Student: The target is a bacterial BppU N-terminal domain-containing protein: MPANEIHVDDVGTKVLVTVKDGTAAVNVSAATAEGAKQIIIKKPTKDTMTKTAVFNSDGTDGKIYYTIVSGDFDEAGTYKIQGKVVISDGTFYTDIQSFKVHRNL

The starting design is a 65-residue minibinder: QNANLVFYIQFILPDGEVVEMFPLRARPAEEYGPIDDDKSVVPPREPSEAERAEMLPDIRETLAQ

Modelled complex:
Amino acid sequence: MPANEIHVDDVGTKVLVTVKDGTAAVNVSAATAEGAKQIIIKKPTKDTMTKTAVFNSDGTDGKIYYTIVSGDFDEAGTYKIQGKVVISDGTFYTDIQSFKVHRNL
Amino acid sequence: QNANLVFYIQFILPDGEVVEMFPLRARPAEEYGPIDDDKSVVPPREPSEAERAEMLPDIRETLAQ
């Protein structure tokens, strides 16, 4: 039973990003400007989602998240995800990873 | 020193179950561009046993909020 999968129209899924340098959490509290904490999700055929993430705490734990809402996972297929953080040292983008959103029967 | 950060991106269901975990390298924008088509997608990397063990408490702590 594929209970551990993401499906079309799922809501409430947290996309949690933890920023580390080795085993140490990176203090990202400086990432307060507009656009400084983004989770970028490219849909299979529809428009790319550029979502503003929020601090899990205050940024000192290196954690930001976005919670999936209605309309975000609105088609099945292979999605791409990339993180972006702007801190005093510069603008950082992650490598791009793919993941699947499964259709409902 | 911040030349090679790692972002751990996790997808966590409302019941607390982690359905995805991506250890992704992050680089300065000068070395890497924004999201692009197929040529920029890296092969999946499985997290190590040490990474999985370290991240379990973070998952529970995050959901308590």
């Amino acid at each position: 039973m594929p209970a551990n999968e993401i499906h079309v129209d799922d809501v409430g899924t947290k996309v949690l990003v933890t920023v580390k340098d080795g085993t140490a959490a990176v203090n990202v509290s400086a990432a307060t400007a507009e656009g400084a904490k983004q989770i970028i999700i490219k849909k299979p055929t529809k428009d790319t989602m550029t979502k503003t993430a929020v601090f899990n705490s205050d940024g000192t734990d290196g954690k930001i998240y976005y919670t999936i809402v209605s309309g975000d996972f609105d088609e099945a297929g292979t999605y791409k995800i990339q993180g972006k953080v702007v801190i005093s040292d510069g603008t950082f983008y992650t490598d791009i990873q793919s993941f699947k959103v499964h259709r409902n029967l | 020193q911040n030349a090679n950060l790692v972002f751990y991106i996790q997808f966590i269901l409302p019941d607390g179950e982690v359905v995805e975990m991506f250890p992704l390298r992050a680089r300065p924008a000068e070395e890497y561009g924004p999201i692009d088509d197929d040529k920029s997608v890296v092969p999946p990397r499985e997290p190590s046993e040490a990474e999985r063990a370290e991240m379990l408490p973070d998952i529970r702590e995050t959901l308590a909020q």

Where do they meet?

Tutor: The binder's first strand pairs with the target backbone from K14 to K20, and its second runs along target T91 to D95. Binder side chains cover a largely hydrophobic surface between these segments, while loops and a helix reach the margins. All structures and effects on binding here are computed, not measured. Each mutant is made from, and compared with, the best design so far, the incumbent.

Student: After N2→F and Y32→I, does the binder attach better?

Tutor: Yes, it is predicted to attach better, and becomes the incumbent. Binder N2 hydrogen-bonds to target D89, whereas the F2 ring lies against target D21, V26, I87, D89 and F92. The neighbouring binder backbone gains hydrogen bonds to target D21 and G22. Loop position 32 touches target Y93 either way. Covering nonpolar surface plausibly helps, though neither substitution is tested alone.

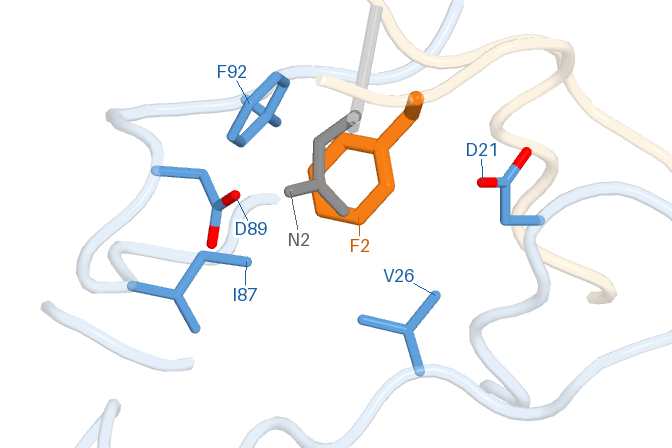
N2→F beside target V26, I87, D89 and F92, with the old side chain gray, the new one orange and target residues blue. Each close-up shows one of several predicted models, with close polar atoms joined by dashes; the discussion ignores those that don't recur across predictions.

Student: With F2→K and L5→M, does it become less sticky?

Tutor: Yes, less sticky in the prediction. Lysine keeps only target D89 and F92, and the nearby backbone bonds to target D21 and G22 disappear. M5, on the first strand, reaches target V26 and I87, apparently without making up for the ring.

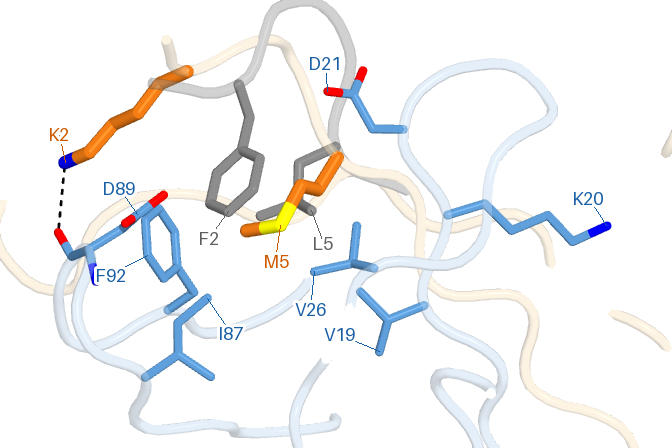
F2→K and L5→M near target D21, V26, I87 and F92.

Student: Do A3→R and V6→Q make a better or a worse binder?

Tutor: A worse one, as modelled. Loop residue 3 loses its backbone hydrogen bond to target D21, while Q6 keeps the strand pairing with target K20. The lost bond may matter, as may giving up valine, which favors strands.

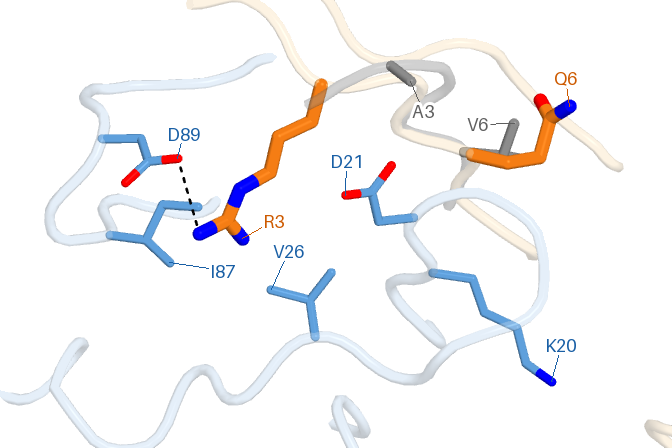
A3→R and V6→Q near target K20 and D21.

Student: Does the mutant with A3→T and R25→V gain or lose affinity?

Tutor: Neither; predicted affinity is about the same, and the incumbent stays. These positions keep their bonds to target D21 and D95, respectively. Both use the binder's backbone, which may explain the tolerance.

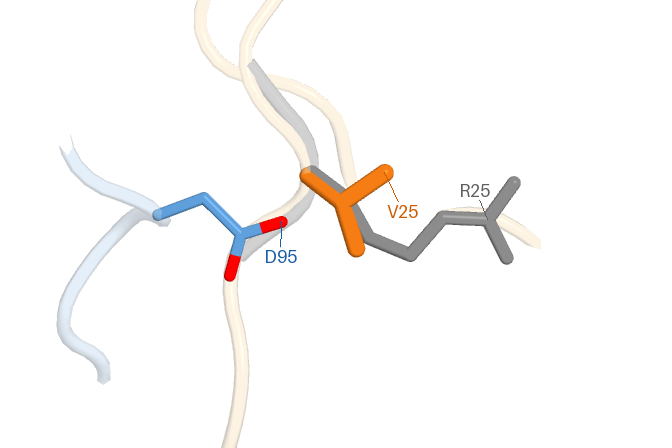
R25→V beside target D95.

Student: Is attachment better after I32→Y and T62→F?

Tutor: Yes, computed attachment improves, and both are carried forward. The restored tyrosine keeps target Y93, adds T94 and hydrogen-bonds to D95. On the helix, F62 retains threonine's contacts with target K14 and L16 and extends to N56 and Y65. Either the hydroxyl's bonding or the broader helix packing could be responsible.

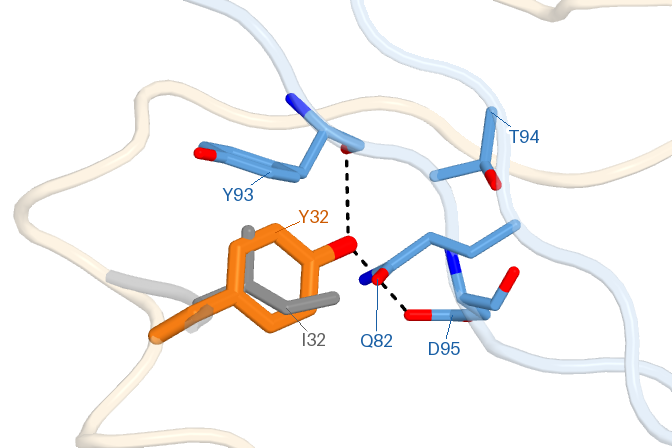
I32→Y beside target Y93, T94 and D95.

Student: Do F7→Y and Y32→T make it less sticky?

Tutor: Yes, it is predicted to be far less sticky. F7, on the first strand, sits among target V17, V19, G83, K84, V85 and T94. Tyrosine loses G83 and K84, and its hydroxyl may suit this nonpolar pocket poorly. T32 also gives up the hydrogen bonds to target D95, so either substitution could be costly.

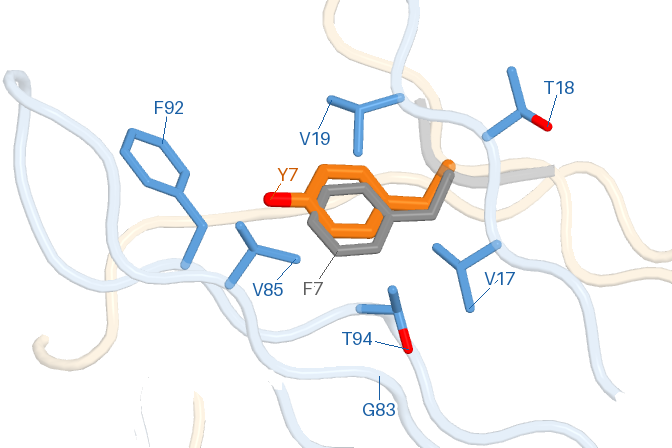
F7→Y among target V17, V19, G83 and V85.

Student: Is the binder better or worse with V42→N and I59→V?

Tutor: Better, by prediction, and this is the new incumbent. Loop residue V42 pairs with the backbone of target I96. N42 extends that pairing to S98, and both it and binder P43 make backbone hydrogen bonds to target Q97. Helix residue 59, previously without steady contact, just grazes target L16. A better-seated loop seems a likely explanation, although binder D38 loses its salt bridge to target K80.

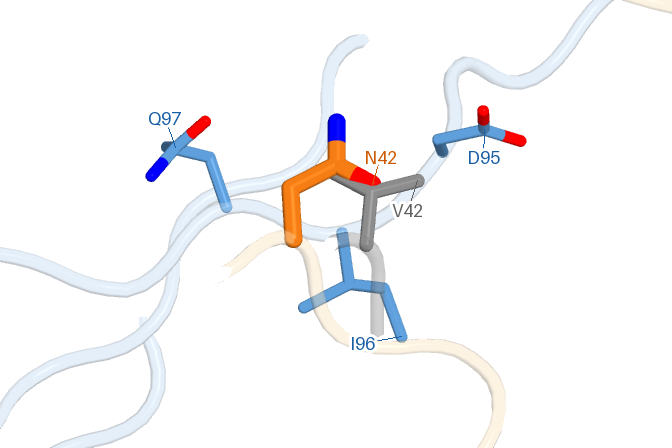
V42→N beside target D95, I96 and Q97.

Student: Is affinity gained or lost with F7→W and E17→S?

Tutor: Predicted affinity falls sharply. Tryptophan loses target V17 and G83, suggesting that it is too bulky to sit as phenylalanine does. Loop residue S17 keeps a hydrogen bond to target N4 but loses glutamate's packing there.

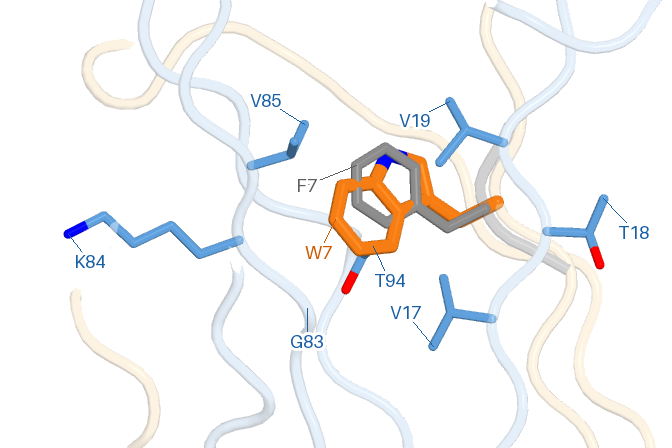
F7→W among target V17, V19, G83 and V85.

Student: Does it attach better after V6→L and A26→K?

Tutor: No, it is expected to attach far less well. L6 still pairs with target K20, but second-strand residue 26 shifts from target T94 to F92. Binder F7 loses target G83 and K84, and binder F22 loses target I81, so the larger side chains may unsettle the central packing.

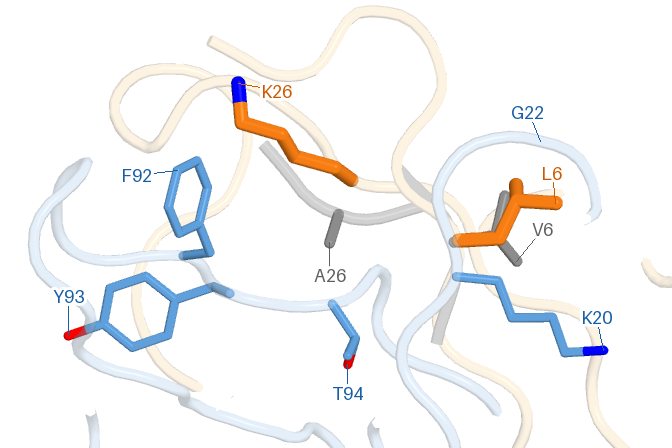
V6→L and A26→K near target K20, F92 and T94.

Student: Is it less sticky with Y8→L and Q65→Y?

Tutor: Yes, less sticky in the model. L8 preserves strand pairing with target T18 but loses the ring's contact with K20. At the binder's end, Y65 loses glutamine's hydrogen bond to target N56 and finds no lasting partner. Both losses could contribute.

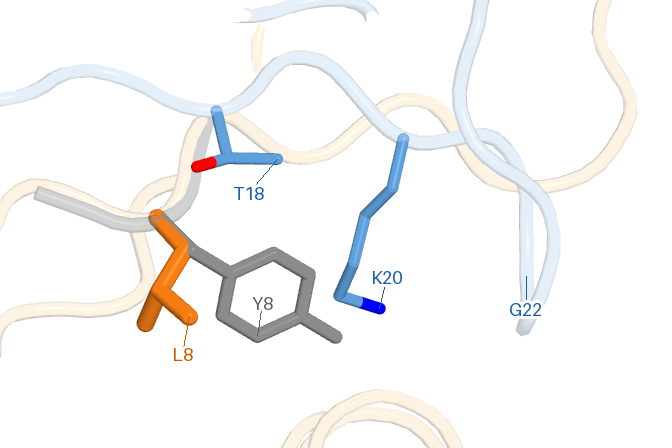
Y8→L beside target T18 and K20.

Student: Do Q10→Y and P44→E improve or worsen the binder?

Tutor: They are predicted to worsen it. Y10 adds packing to its strand pairing with target L16. However, E44 loses proline's light touch on target Q97 and S98, and binder N42 loses backbone bonds to those residues. Proline's rigidity may help hold this loop in place.

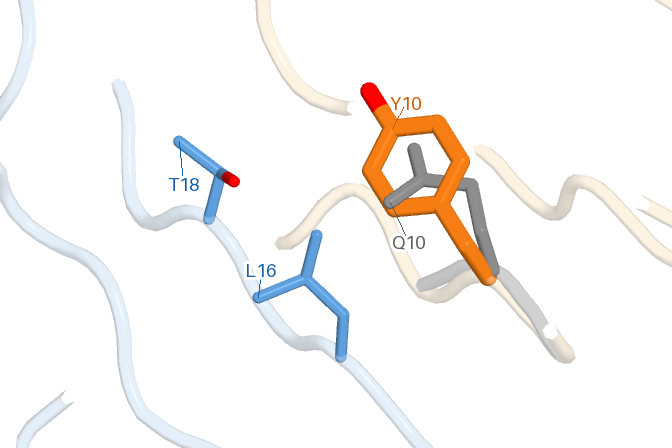
Q10→Y beside target L16 and T18.

Student: Does affinity rise or fall with P44→G and F62→Y?

Tutor: Computed affinity falls. Residue 62 leaves target K14, L16, N56 and Y65 for T18 and K20, hydrogen-bonding to T18. The flexible G44 only brushes target Q82 and I96. The binder appears to shift, with the new bond failing to repay the lost packing.

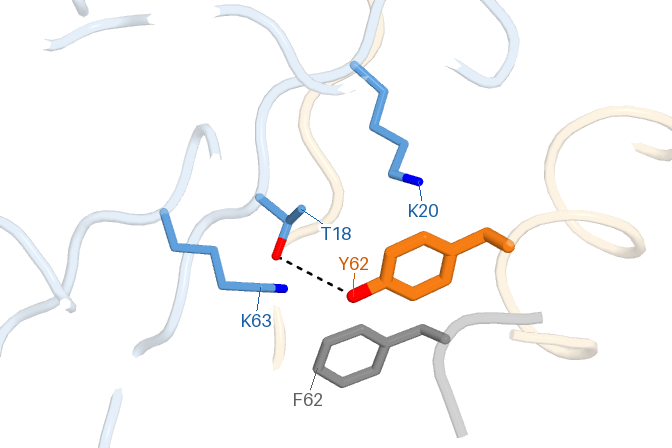
F62→Y near target T18, K20 and K63, with the old binder laid onto the new pose.

Student: After A29→Y and N42→Q, does it hold on better?

Tutor: No, less well in the prediction. Loop residue Y29 makes the same contacts as alanine, with target T91 and Y93. Q42 keeps a backbone hydrogen bond to target S98 but loses the backbone pairing with I96 and S98. Its extra methylene may fit this loop poorly.

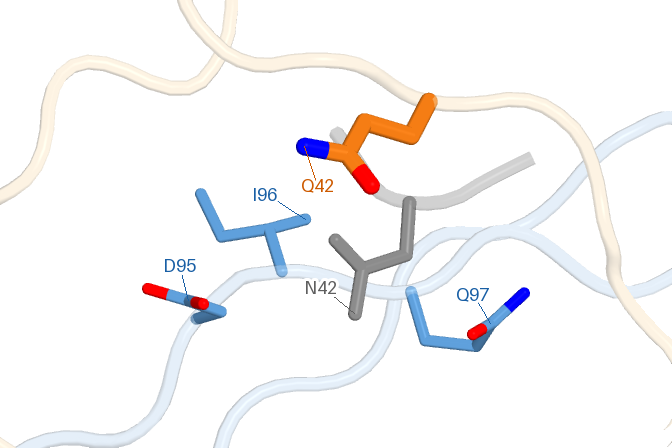
N42→Q beside target D95, I96 and Q97.

Student: Does stickiness drop with R27→G and N42→V?

Tutor: Yes, the predicted drop is large. G27 still pairs with target Y93 but has no side chain to form the salt bridge with D95, and glycine may loosen the second strand. V42 returns to pairing with target I96, without the bonds to Q97 and S98.

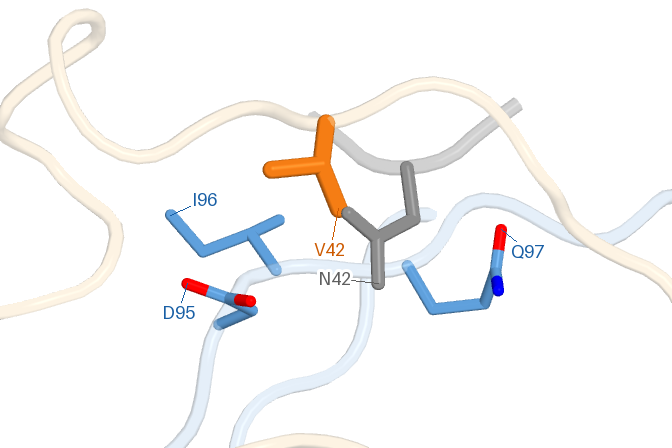
N42→V beside target D95, I96 and Q97.

Student: Do L13→K and N42→E give a better or a worse binder?

Tutor: A worse one, as computed. Loop residue K13 gains a salt bridge to target D10 and a hydrogen bond to the E5 backbone, whereas leucine hardly meets the target. E42, though, has no stable contact left, which seems to outweigh those gains.

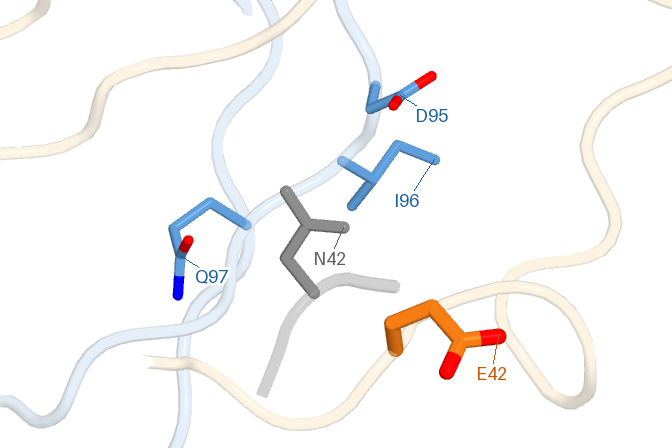
N42→E beside target D95, I96 and Q97.

Student: Does the mutant with F2→Y and E61→Q gain or lose affinity?

Tutor: It loses much of its predicted affinity. Y2 keeps the ring's contacts and adds a hydrogen bond to target D89. On the helix, Q61 trades a salt bridge to target K63 for a hydrogen bond, and the binder loop loses some contact with target S98. Removing the charge may matter, but these changes hardly explain so large a fall.

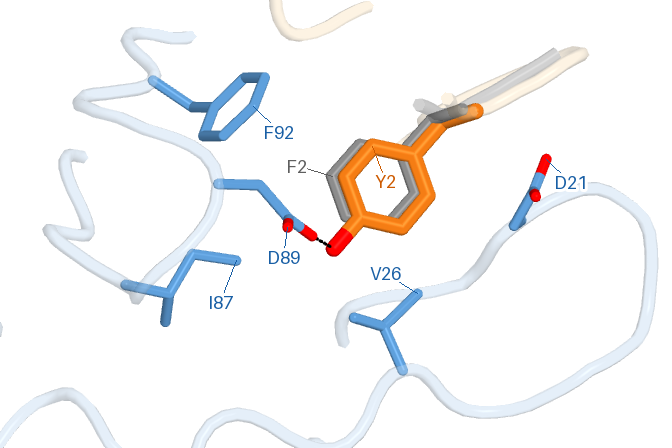
F2→Y beside target D21, I87, D89 and F92.

Student: Do L5→F and R27→F improve attachment?

Tutor: No, modelled attachment is far weaker. F5 spreads from target F92 onto V19, D21, V26 and I87, while binder F2 loses D21, V26 and I87, as though the rings compete for one patch. F27 rests against target D95 but cannot replace arginine's salt bridge.

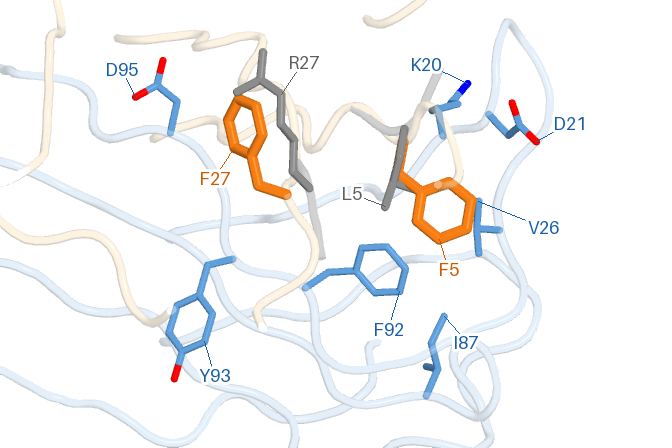
L5→F and R27→F near target V26, I87, F92 and D95.

Student: With L24→K and P44→F, is it less sticky?

Tutor: Yes, far less, by prediction. Second-strand K24 keeps leucine's contacts with target T94 and Q97 and adds hydrogen bonds to I96 and Q97. Yet binder F7 loses target G83 and K84, and binder I9 loses target I81. A charge beside the hydrophobic centre may disturb it. F44 only skims target Q97, and removing proline may also cost something.

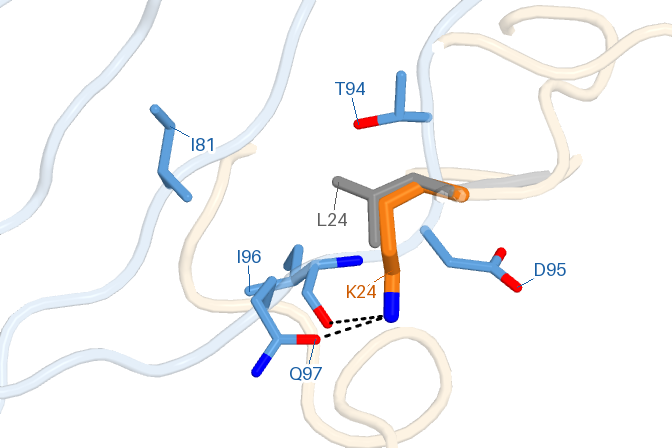
L24→K near target I81, T94, I96 and Q97.

Student: Is it a better or a worse binder with F11→D and F22→L?

Tutor: It is predicted to be far worse, and its placement is too uncertain to describe new contacts. In the incumbent, strand residues F11 and F22 share target I81 and F99, with F11 also covering target I6 and V15. Burying a charge there while shrinking its neighbour would probably be costly.

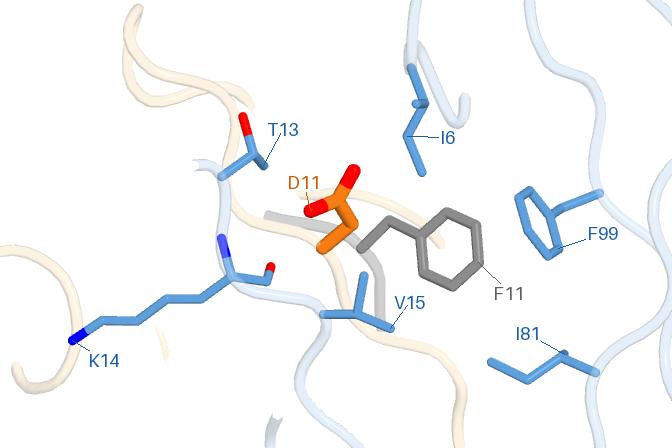
F11→D among target I6, V15, I81 and F99.

Student: Which design is best overall?

Tutor: The incumbent carrying N2→F, V42→N, I59→V and T62→F: QFANLVFYIQFILPDGEVVEMFPLRARPAEEYGPIDDDKSVNPPREPSEAERAEMLPDVREFLAQ

It is predicted to bind far better than the start, with a confidently modelled interface. Position 32 is tyrosine again, here touching only target Y93.

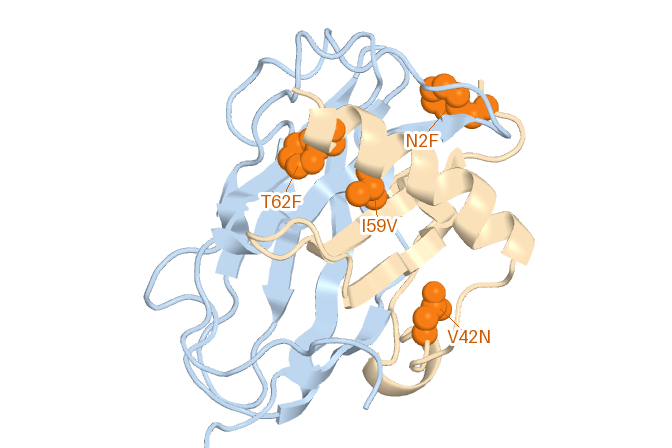
The final complex, with the target pale blue, the binder pale orange and side chains that differ from the start as orange spheres.

Student: What does this target want from a binder?

Tutor: Because substitutions come in pairs, individual preferences are inferences. The predictions favor strands that pair with target K14 to K20 and T91 to D95, with hydrophobic binder residues F7, I9, F11, F22 and L24 filling the space between. At the margins, they favor phenylalanine at binder position 2, against target V26, I87 and F92, and at 62, against target L16 and Y65. They also favor binder N42 and P44 in the loop along target I96 to S98, Y8 over target K20, a positive R27 opposite target D95 and a negative E61 opposite target K63.

They argue against charge or extra bulk in the hydrophobic centre, tyrosine in place of the phenylalanines at 2, 7 and 62, rings competing for one patch, and new contacts that come at the expense of backbone pairing.